Engineer: The target is the UPF0102 protein J4F98_04005 from Acidobacteriota, possibly one domain of it: MSGAEAEQAAADLLRKSGHRIVGRNVDTVGGELDLITMDGDTLCFVEVKARFDPRFGGAAAAVDRRKRSRLVRAAEAYLSDPDRTPLRLGPCRFDVVAATWQPELGEWRFTHYPDAFTVDDTGRRSWL

The starting design is a 76-residue minibinder: MTEKEKRIKELEIGIDAYLEIMIKSKASMDKINLKNIGKEFSEETRKEYDKYKSIFKKAQKERFKLWEELDDLEAQ

This is the structural model for those sequences.
Amino acid sequence: MSGAEAEQAAADLLRKSGHRIVGRNVDTVGGELDLITMDGDTLCFVEVKARFDPRFGGAAAAVDRRKRSRLVRAAEAYLSDPDRTPLRLGPCRFDVVAATWQPELGEWRFTHYPDAFTVDDTGRRSWL
Amino acid sequence: MTEKEKRIKELEIGIDAYLEIMIKSKASMDKINLKNIGKEFSEETRKEYDKYKSIFKKAQKERFKLWEELDDLEAQ
């Protein structure tokens, strides 16, 4: 399954859950963001993890420390645009959608992990 | 203190210093916006605003460079 296919499936899952898609494959000076959604009033930065193996722990284990820092930097850059000030002043969180292979069914299952990590988990003072 | 530990401390100091520059330049832009509610910026005011915006963007970019180096160093 390609990364683009995983991302589309993640977007579809989140729409069915009531999210509104705000952005896809957004490039920033801090890095790339896979999906940006609204869950009610909360802005969600969603990382899509293809080929996730749950045997190595939960969603937090799916995004290592370096990747968490990159995501925080990307979110900071995204929210630094003055046109996005209302979003910056509101709540945000970091989510993961992970694809897990189901051998018995021969199919991929996508699981949404809301609030998979926080800015505090990076150990750095943040603009956010 | 090892050379690695010295570099980590230098990076942490720099990351925080650039964050302070970002905070101060944003505060300057906010003051300009507050003074000009309901008005178009004069050319002089627009130049001043853009100066602080450039300072903010440059500080953020430099801060990200240092933060990335810190992550790489801590992964060793």

How does it sit?

Analyst: All structures and binding outcomes here are computed predictions, not measurements. The binder's second helix lays Phe64 and Trp67 against the target helix bearing Arg73 and Glu76. Its first helix brings Leu19, Met22 and Lys26 to Trp127, in a target loop. Several binder carboxylates pair with target arginines.

Engineer: Does M22I make the association less stable?

Analyst: No, it is predicted to become more stable, and this candidate is now the incumbent. Isoleucine packs against target Trp127, as methionine does. The benefit may arise nearby, where binder Lys26, Asp30 and Lys53 gain packing with target Arg88, Leu89 and Pro82, respectively.

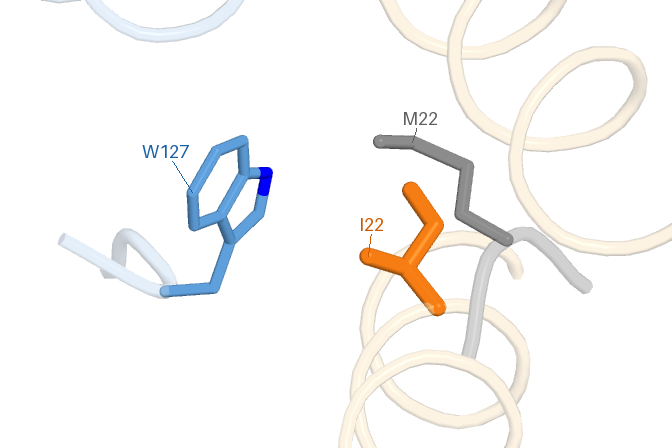
M22I beside target Trp127, with the old side chain gray, the new one orange and target residues blue. In every panel, a dashed line is a polar contact in that particular model; a bond that most other predictions lack is treated as absent in the text.

Engineer: Is F64Q/W67F a stronger binder than the incumbent, or a weaker one?

Analyst: A weaker one, as modelled. Gln64 hydrogen-bonds to target Arg73's backbone but gives up packing with target Glu76 and Ala77, while the smaller Phe67 loses target Ser69, Val72 and Glu76. Either change could be responsible.

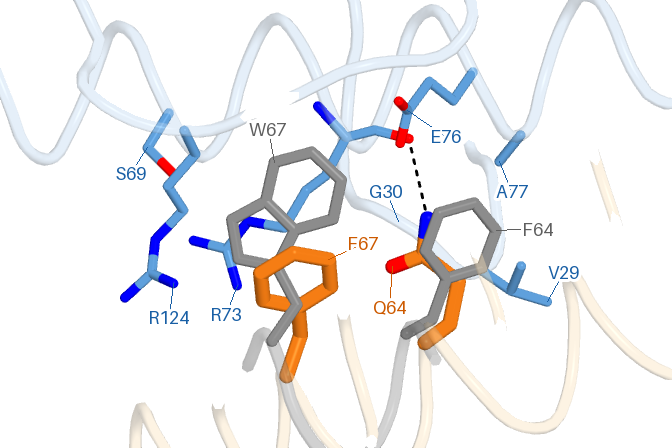
F64Q/W67F near target Val29, Ser69, Arg73, Glu76 and Arg124.

Engineer: After K26R, does it bind more or less avidly?

Analyst: Far less avidly, the prediction says. Arginine still meets target Arg88 and Trp127, but places its positive charge close to the former, and binder Ile22 loses the latter. Repulsion and extra bulk may both contribute.

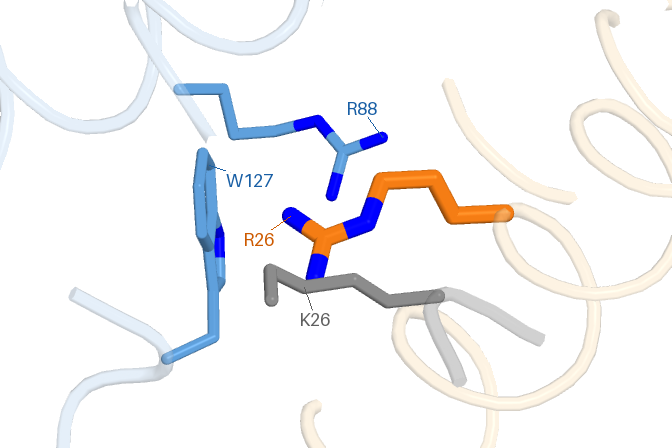
K26R beside target Arg88 and Trp127.

Engineer: Which direction does affinity move with E12A/Q60K?

Analyst: Sharply downward in the prediction, with no reliable placement of the binder. In the incumbent, Glu12 only grazes target Arg124, while Gln60 hydrogen-bonds to target Glu76. The two effects cannot be separated.

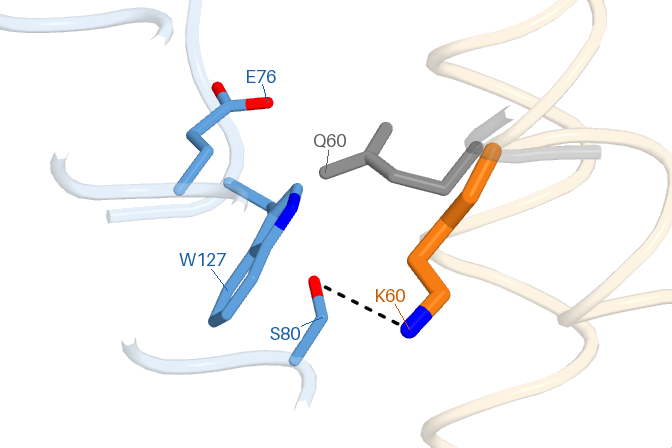
Q60K with target Glu76, Ser80 and Trp127.

Engineer: Does K26R/R46Q/K57Y make the association less stable?

Analyst: Yes, modelled stability falls. Position 46 makes no lasting target contact either way, and Tyr57 adds a hydrogen bond to target Ser80's backbone. Arg26 again sits close to target Arg88 and, given its result alone, is the likely liability.

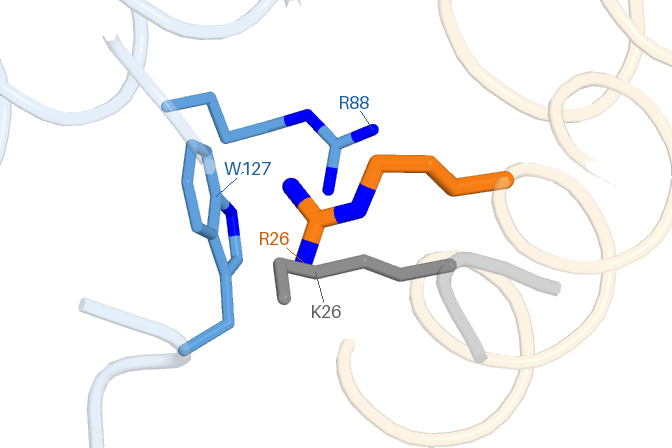
K26R next to target Arg88 and Trp127.

Engineer: Which better describes F56M, stronger or weaker?

Analyst: Much weaker, by prediction. Phe56, on the second helix, rests against target Ser80 and Trp127, whereas methionine merely brushes the tryptophan. A flexible chain seems a poor substitute for the flat ring.

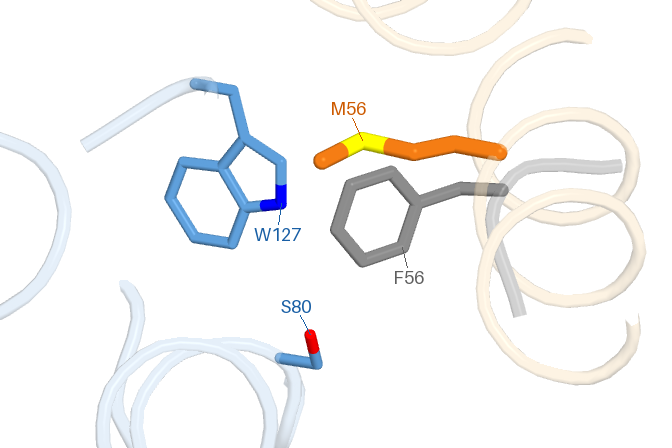
F56M beside target Ser80 and Trp127.

Engineer: After I22M/R46Q/K57Y, is binding more or less avid?

Analyst: More avid, as computed, so this becomes the incumbent. The restored Met22 still meets target Trp127, and Gln46 stays off the interface. Tyr57 hydrogen-bonds to target Ser80's backbone, where lysine has no lasting contact. That bond plausibly helps, though no candidate isolates it.

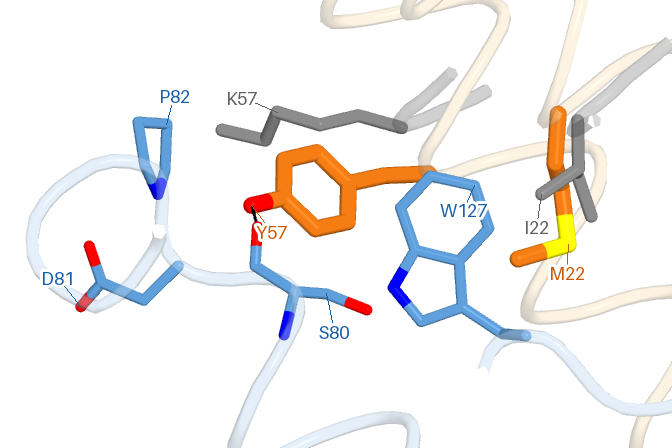
K57Y and I22M with target Ser80, Asp81, Pro82 and Trp127.

Engineer: Where does affinity go with F56Q/F64L/D71H?

Analyst: Predicted affinity drops steeply, and no dependable binding arrangement emerges. Two interface phenylalanines disappear together with Asp71, which bonds to target Ser69 and Arg73, so no single change can be blamed.

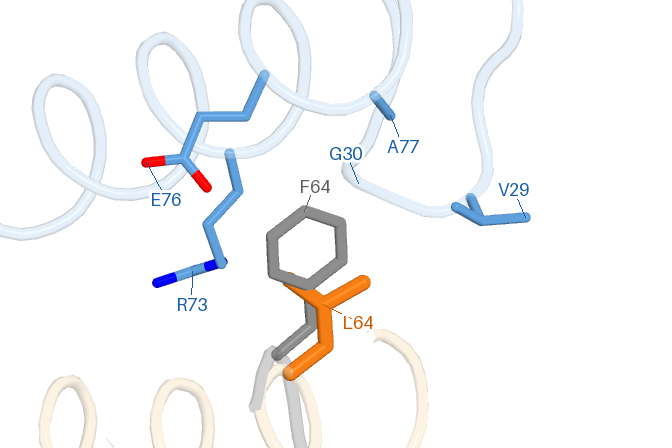
F64L laid onto the earlier design's pose, near target Val29, Arg73, Glu76 and Ala77.

Engineer: Does L19F/E74K destabilize the association?

Analyst: Yes, greatly, in the model. Phe19 retains leucine's contacts with target Arg125, Ser126 and Trp127. Lys74 forfeits glutamate's salt bridge to target Arg65 and approaches the like-charged target Arg124. Charge reversal is a plausible cause, but the larger ring may also matter.

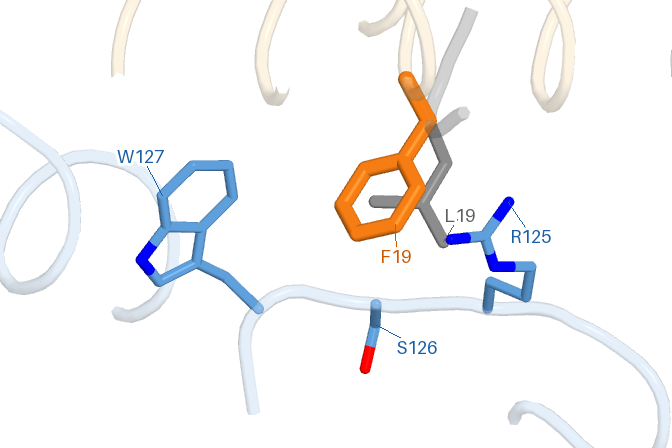
L19F against target Arg125, Ser126 and Trp127.

Engineer: Is I15Q/R63D/F64Q stronger or weaker than the incumbent?

Analyst: It is predicted to be far weaker, and it docks differently. Binder Arg63's bonds to target Glu76 and the Arg125 backbone vanish, as does Phe64's broad packing. Gln15 and Asp63 engage target Arg73 instead, apparently without compensating.

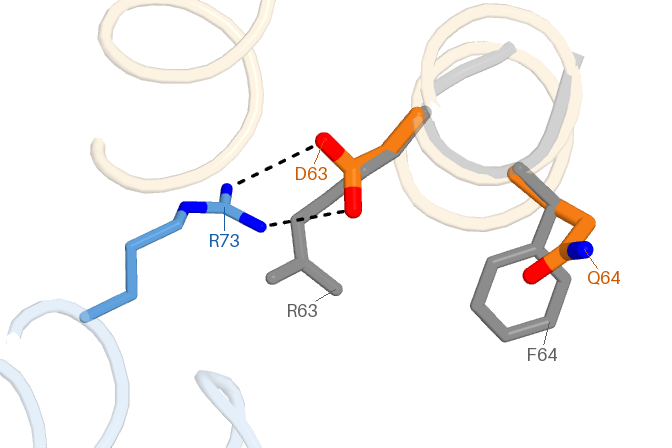
F64Q and R63D near target Arg73, with the old binder laid onto the new pose.

Engineer: Does E20Y/R63K bind more or less avidly?

Analyst: Less avidly, the model suggests. Tyr20 loses glutamate's salt bridge to target Arg125, although binder Asp16 picks one up. Lys63 keeps the bridge to target Glu76 but lacks arginine's hydrogen bond to the target backbone. Either loss could matter.

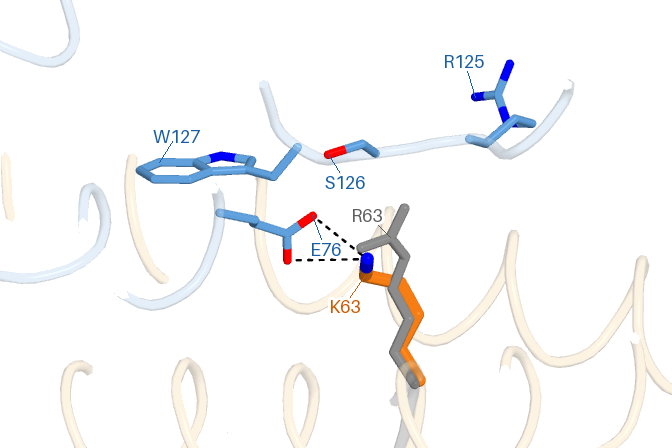
R63K with target Glu76, Arg125, Ser126 and Trp127.

Engineer: Which way does E68D move affinity?

Analyst: Far downward, as predicted. Glu68 hardly reaches target Arg73, while aspartate bridges to both that residue and target Arg70. However, binder Asp71 loses its own bridge to Arg73, and binder Phe64 loses target Glu76. The new pairings may displace more useful ones.

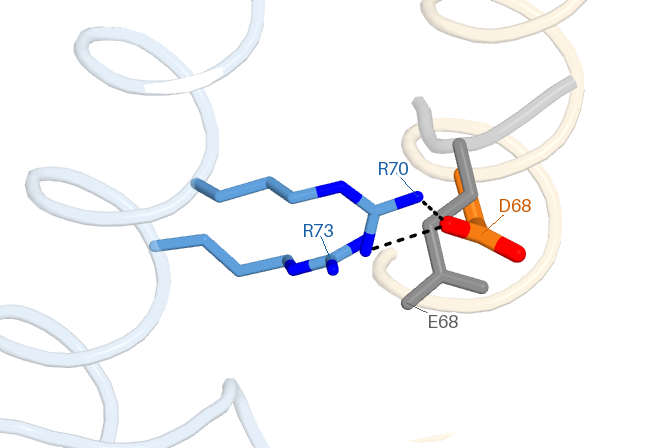
E68D beside target Arg70 and Arg73.

Engineer: Does E12A/I23A/L70K make the association less stable?

Analyst: Yes, it is expected to be much less stable. All three positions lose faint contacts with the target loop spanning Arg124 to Trp127, and binder Glu20 loses its bridge to target Arg125. These losses do not clearly explain so large a drop.

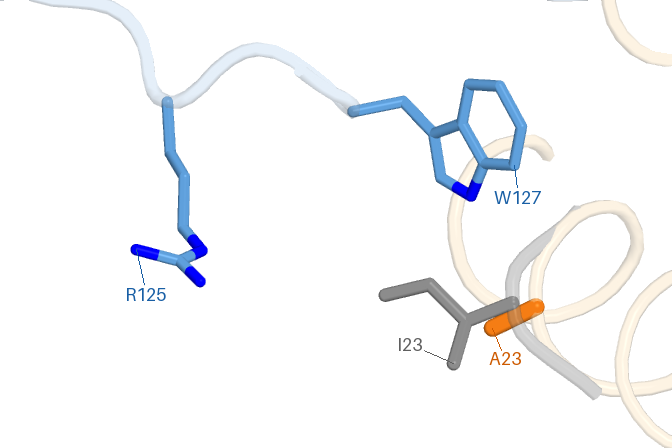
I23A near target Arg125 and Trp127.

Engineer: Is E12Q a stronger binder or a weaker one?

Analyst: Neither; predicted binding is about equivalent, and the incumbent stays. Both side chains just skim target Arg124, suggesting this charge is dispensable.

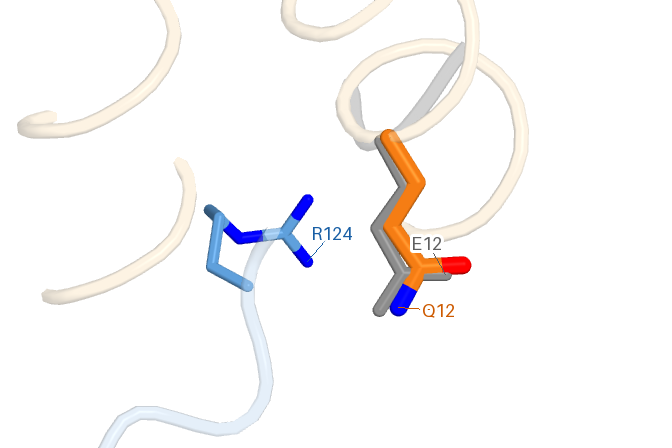
E12Q beside target Arg124.

Engineer: After I15M/D71S, is binding more or less avid?

Analyst: Far less avid in the prediction, with the binder's placement uncertain. Ile15 scarcely meets target Arg124, whereas Asp71 bonds to target Ser69 and Arg73. Serine cannot form a salt bridge, a plausible but unisolated cause.

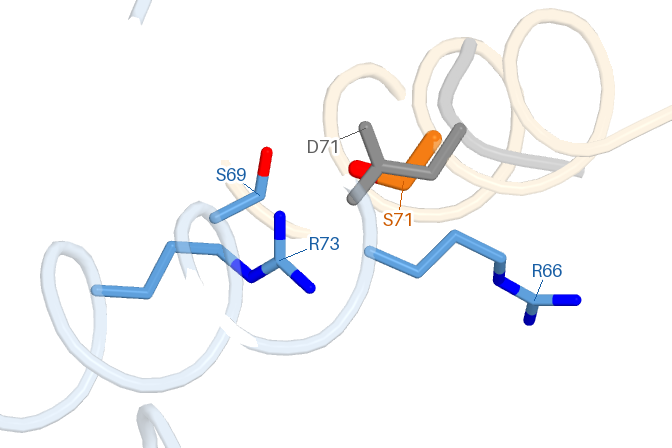
D71S laid onto the earlier design's pose, near target Arg66, Ser69 and Arg73.

Engineer: Which direction does affinity take with F64A?

Analyst: Steeply downward, as computed. Phenylalanine spans target Val29, Gly30, Arg73, Glu76 and Ala77, while alanine only grazes the valine. This single change argues that the patch needs a large side chain to cover it.

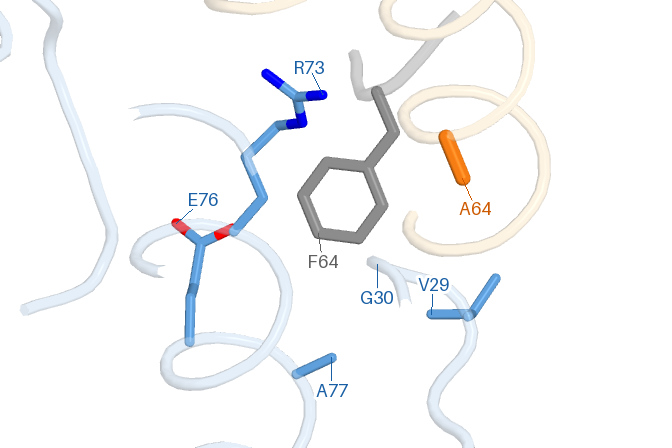
F64A among target Val29, Gly30, Arg73, Glu76 and Ala77.

Engineer: Does E12A/E74N destabilize the association?

Analyst: Yes, predicted stability declines. Position 12 remains marginal, while Asn74 touches target Arg65 without glutamate's salt bridge. Since E12Q is tolerated, the charge at 74 looks more important, although alanine's effect is not isolated.

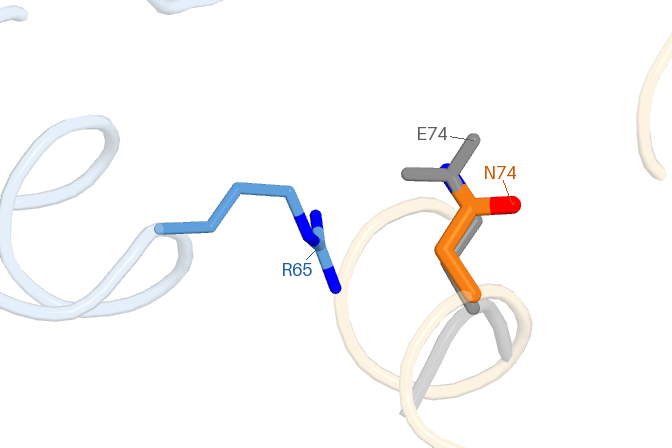
E74N beside target Arg65.

Engineer: Which better describes M22A/K26E, stronger or weaker?

Analyst: Stronger, by prediction, and it becomes the incumbent. Ala22 gives up target Trp127, but Glu26 keeps lysine's packing there and adds a hydrogen bond. It also replaces the like-charge encounter with target Arg88 with a salt bridge. That fits the opposite result for K26R, though alanine may contribute.

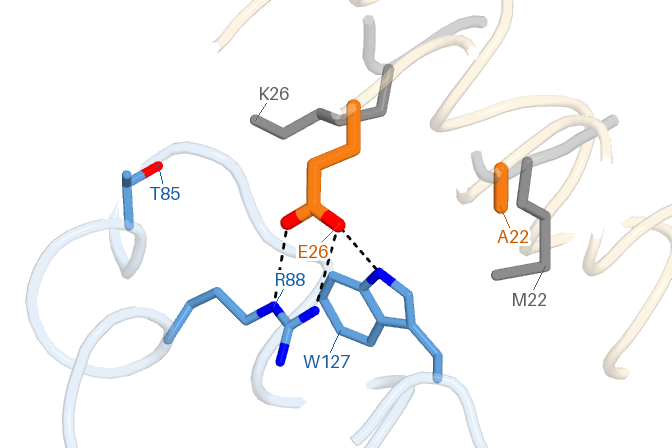
K26E and M22A with target Thr85, Arg88 and Trp127.

Engineer: After F56Y/L70R, does it bind more or less avidly?

Analyst: Less avidly, as modelled. Tyr56 keeps the ring's contacts, adding target Pro82 and a hydrogen bond to target Ser80's backbone, but binder Gln60 loses its bond to that serine. Arg70 puts positive charge against target Arg124, which leucine only brushes. Either change could outweigh the gains.

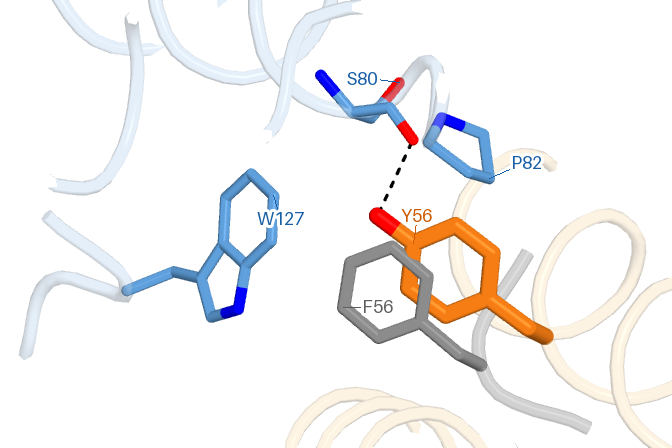
F56Y with target Ser80, Pro82 and Trp127.

Engineer: Which design is best overall?

Analyst: The one carrying M22A/K26E/R46Q/K57Y, predicted to bind far better than the start, with a confidently modelled interface: MTEKEKRIKELEIGIDAYLEIAIKSEASMDKINLKNIGKEFSEETQKEYDKYKSIFYKAQKERFKLWEELDDLEAQ

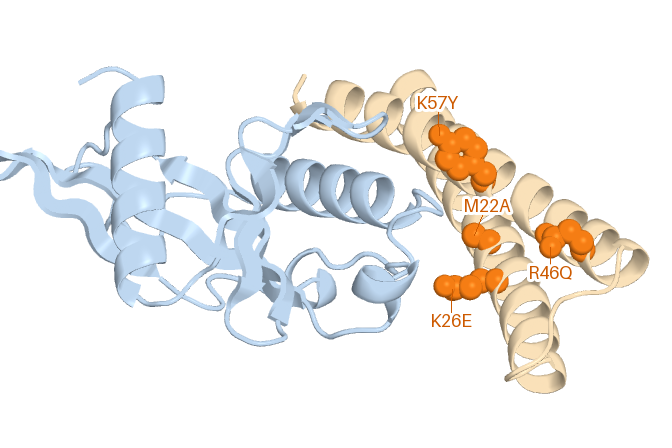
The final complex, with the target pale blue, the binder pale orange and side chains differing from the start as orange spheres.

Engineer: What does this target want from a binder?

Analyst: The predictions favor an aromatic core: Phe56 against target Ser80 and Trp127, and Phe64 between target Val29 and the Arg73 helix. Single changes support both, while the evidence for neighboring binder Trp67 is less direct.

Around that core, they favor acids facing the target's arginines: binder Glu26 with Arg88, Glu20 with Arg125, Asp71 with Arg73, and Glu74 with Arg65 or Arg124. Binder Arg63 complements target Glu76, and binder Gln60 hydrogen-bonds to target Ser80. These preferences rest mostly on combined changes.

The predictions argue against removing the core rings, placing positive charge near target Arg88 or Arg124, and shortening binder Glu68, even though that creates new salt bridges.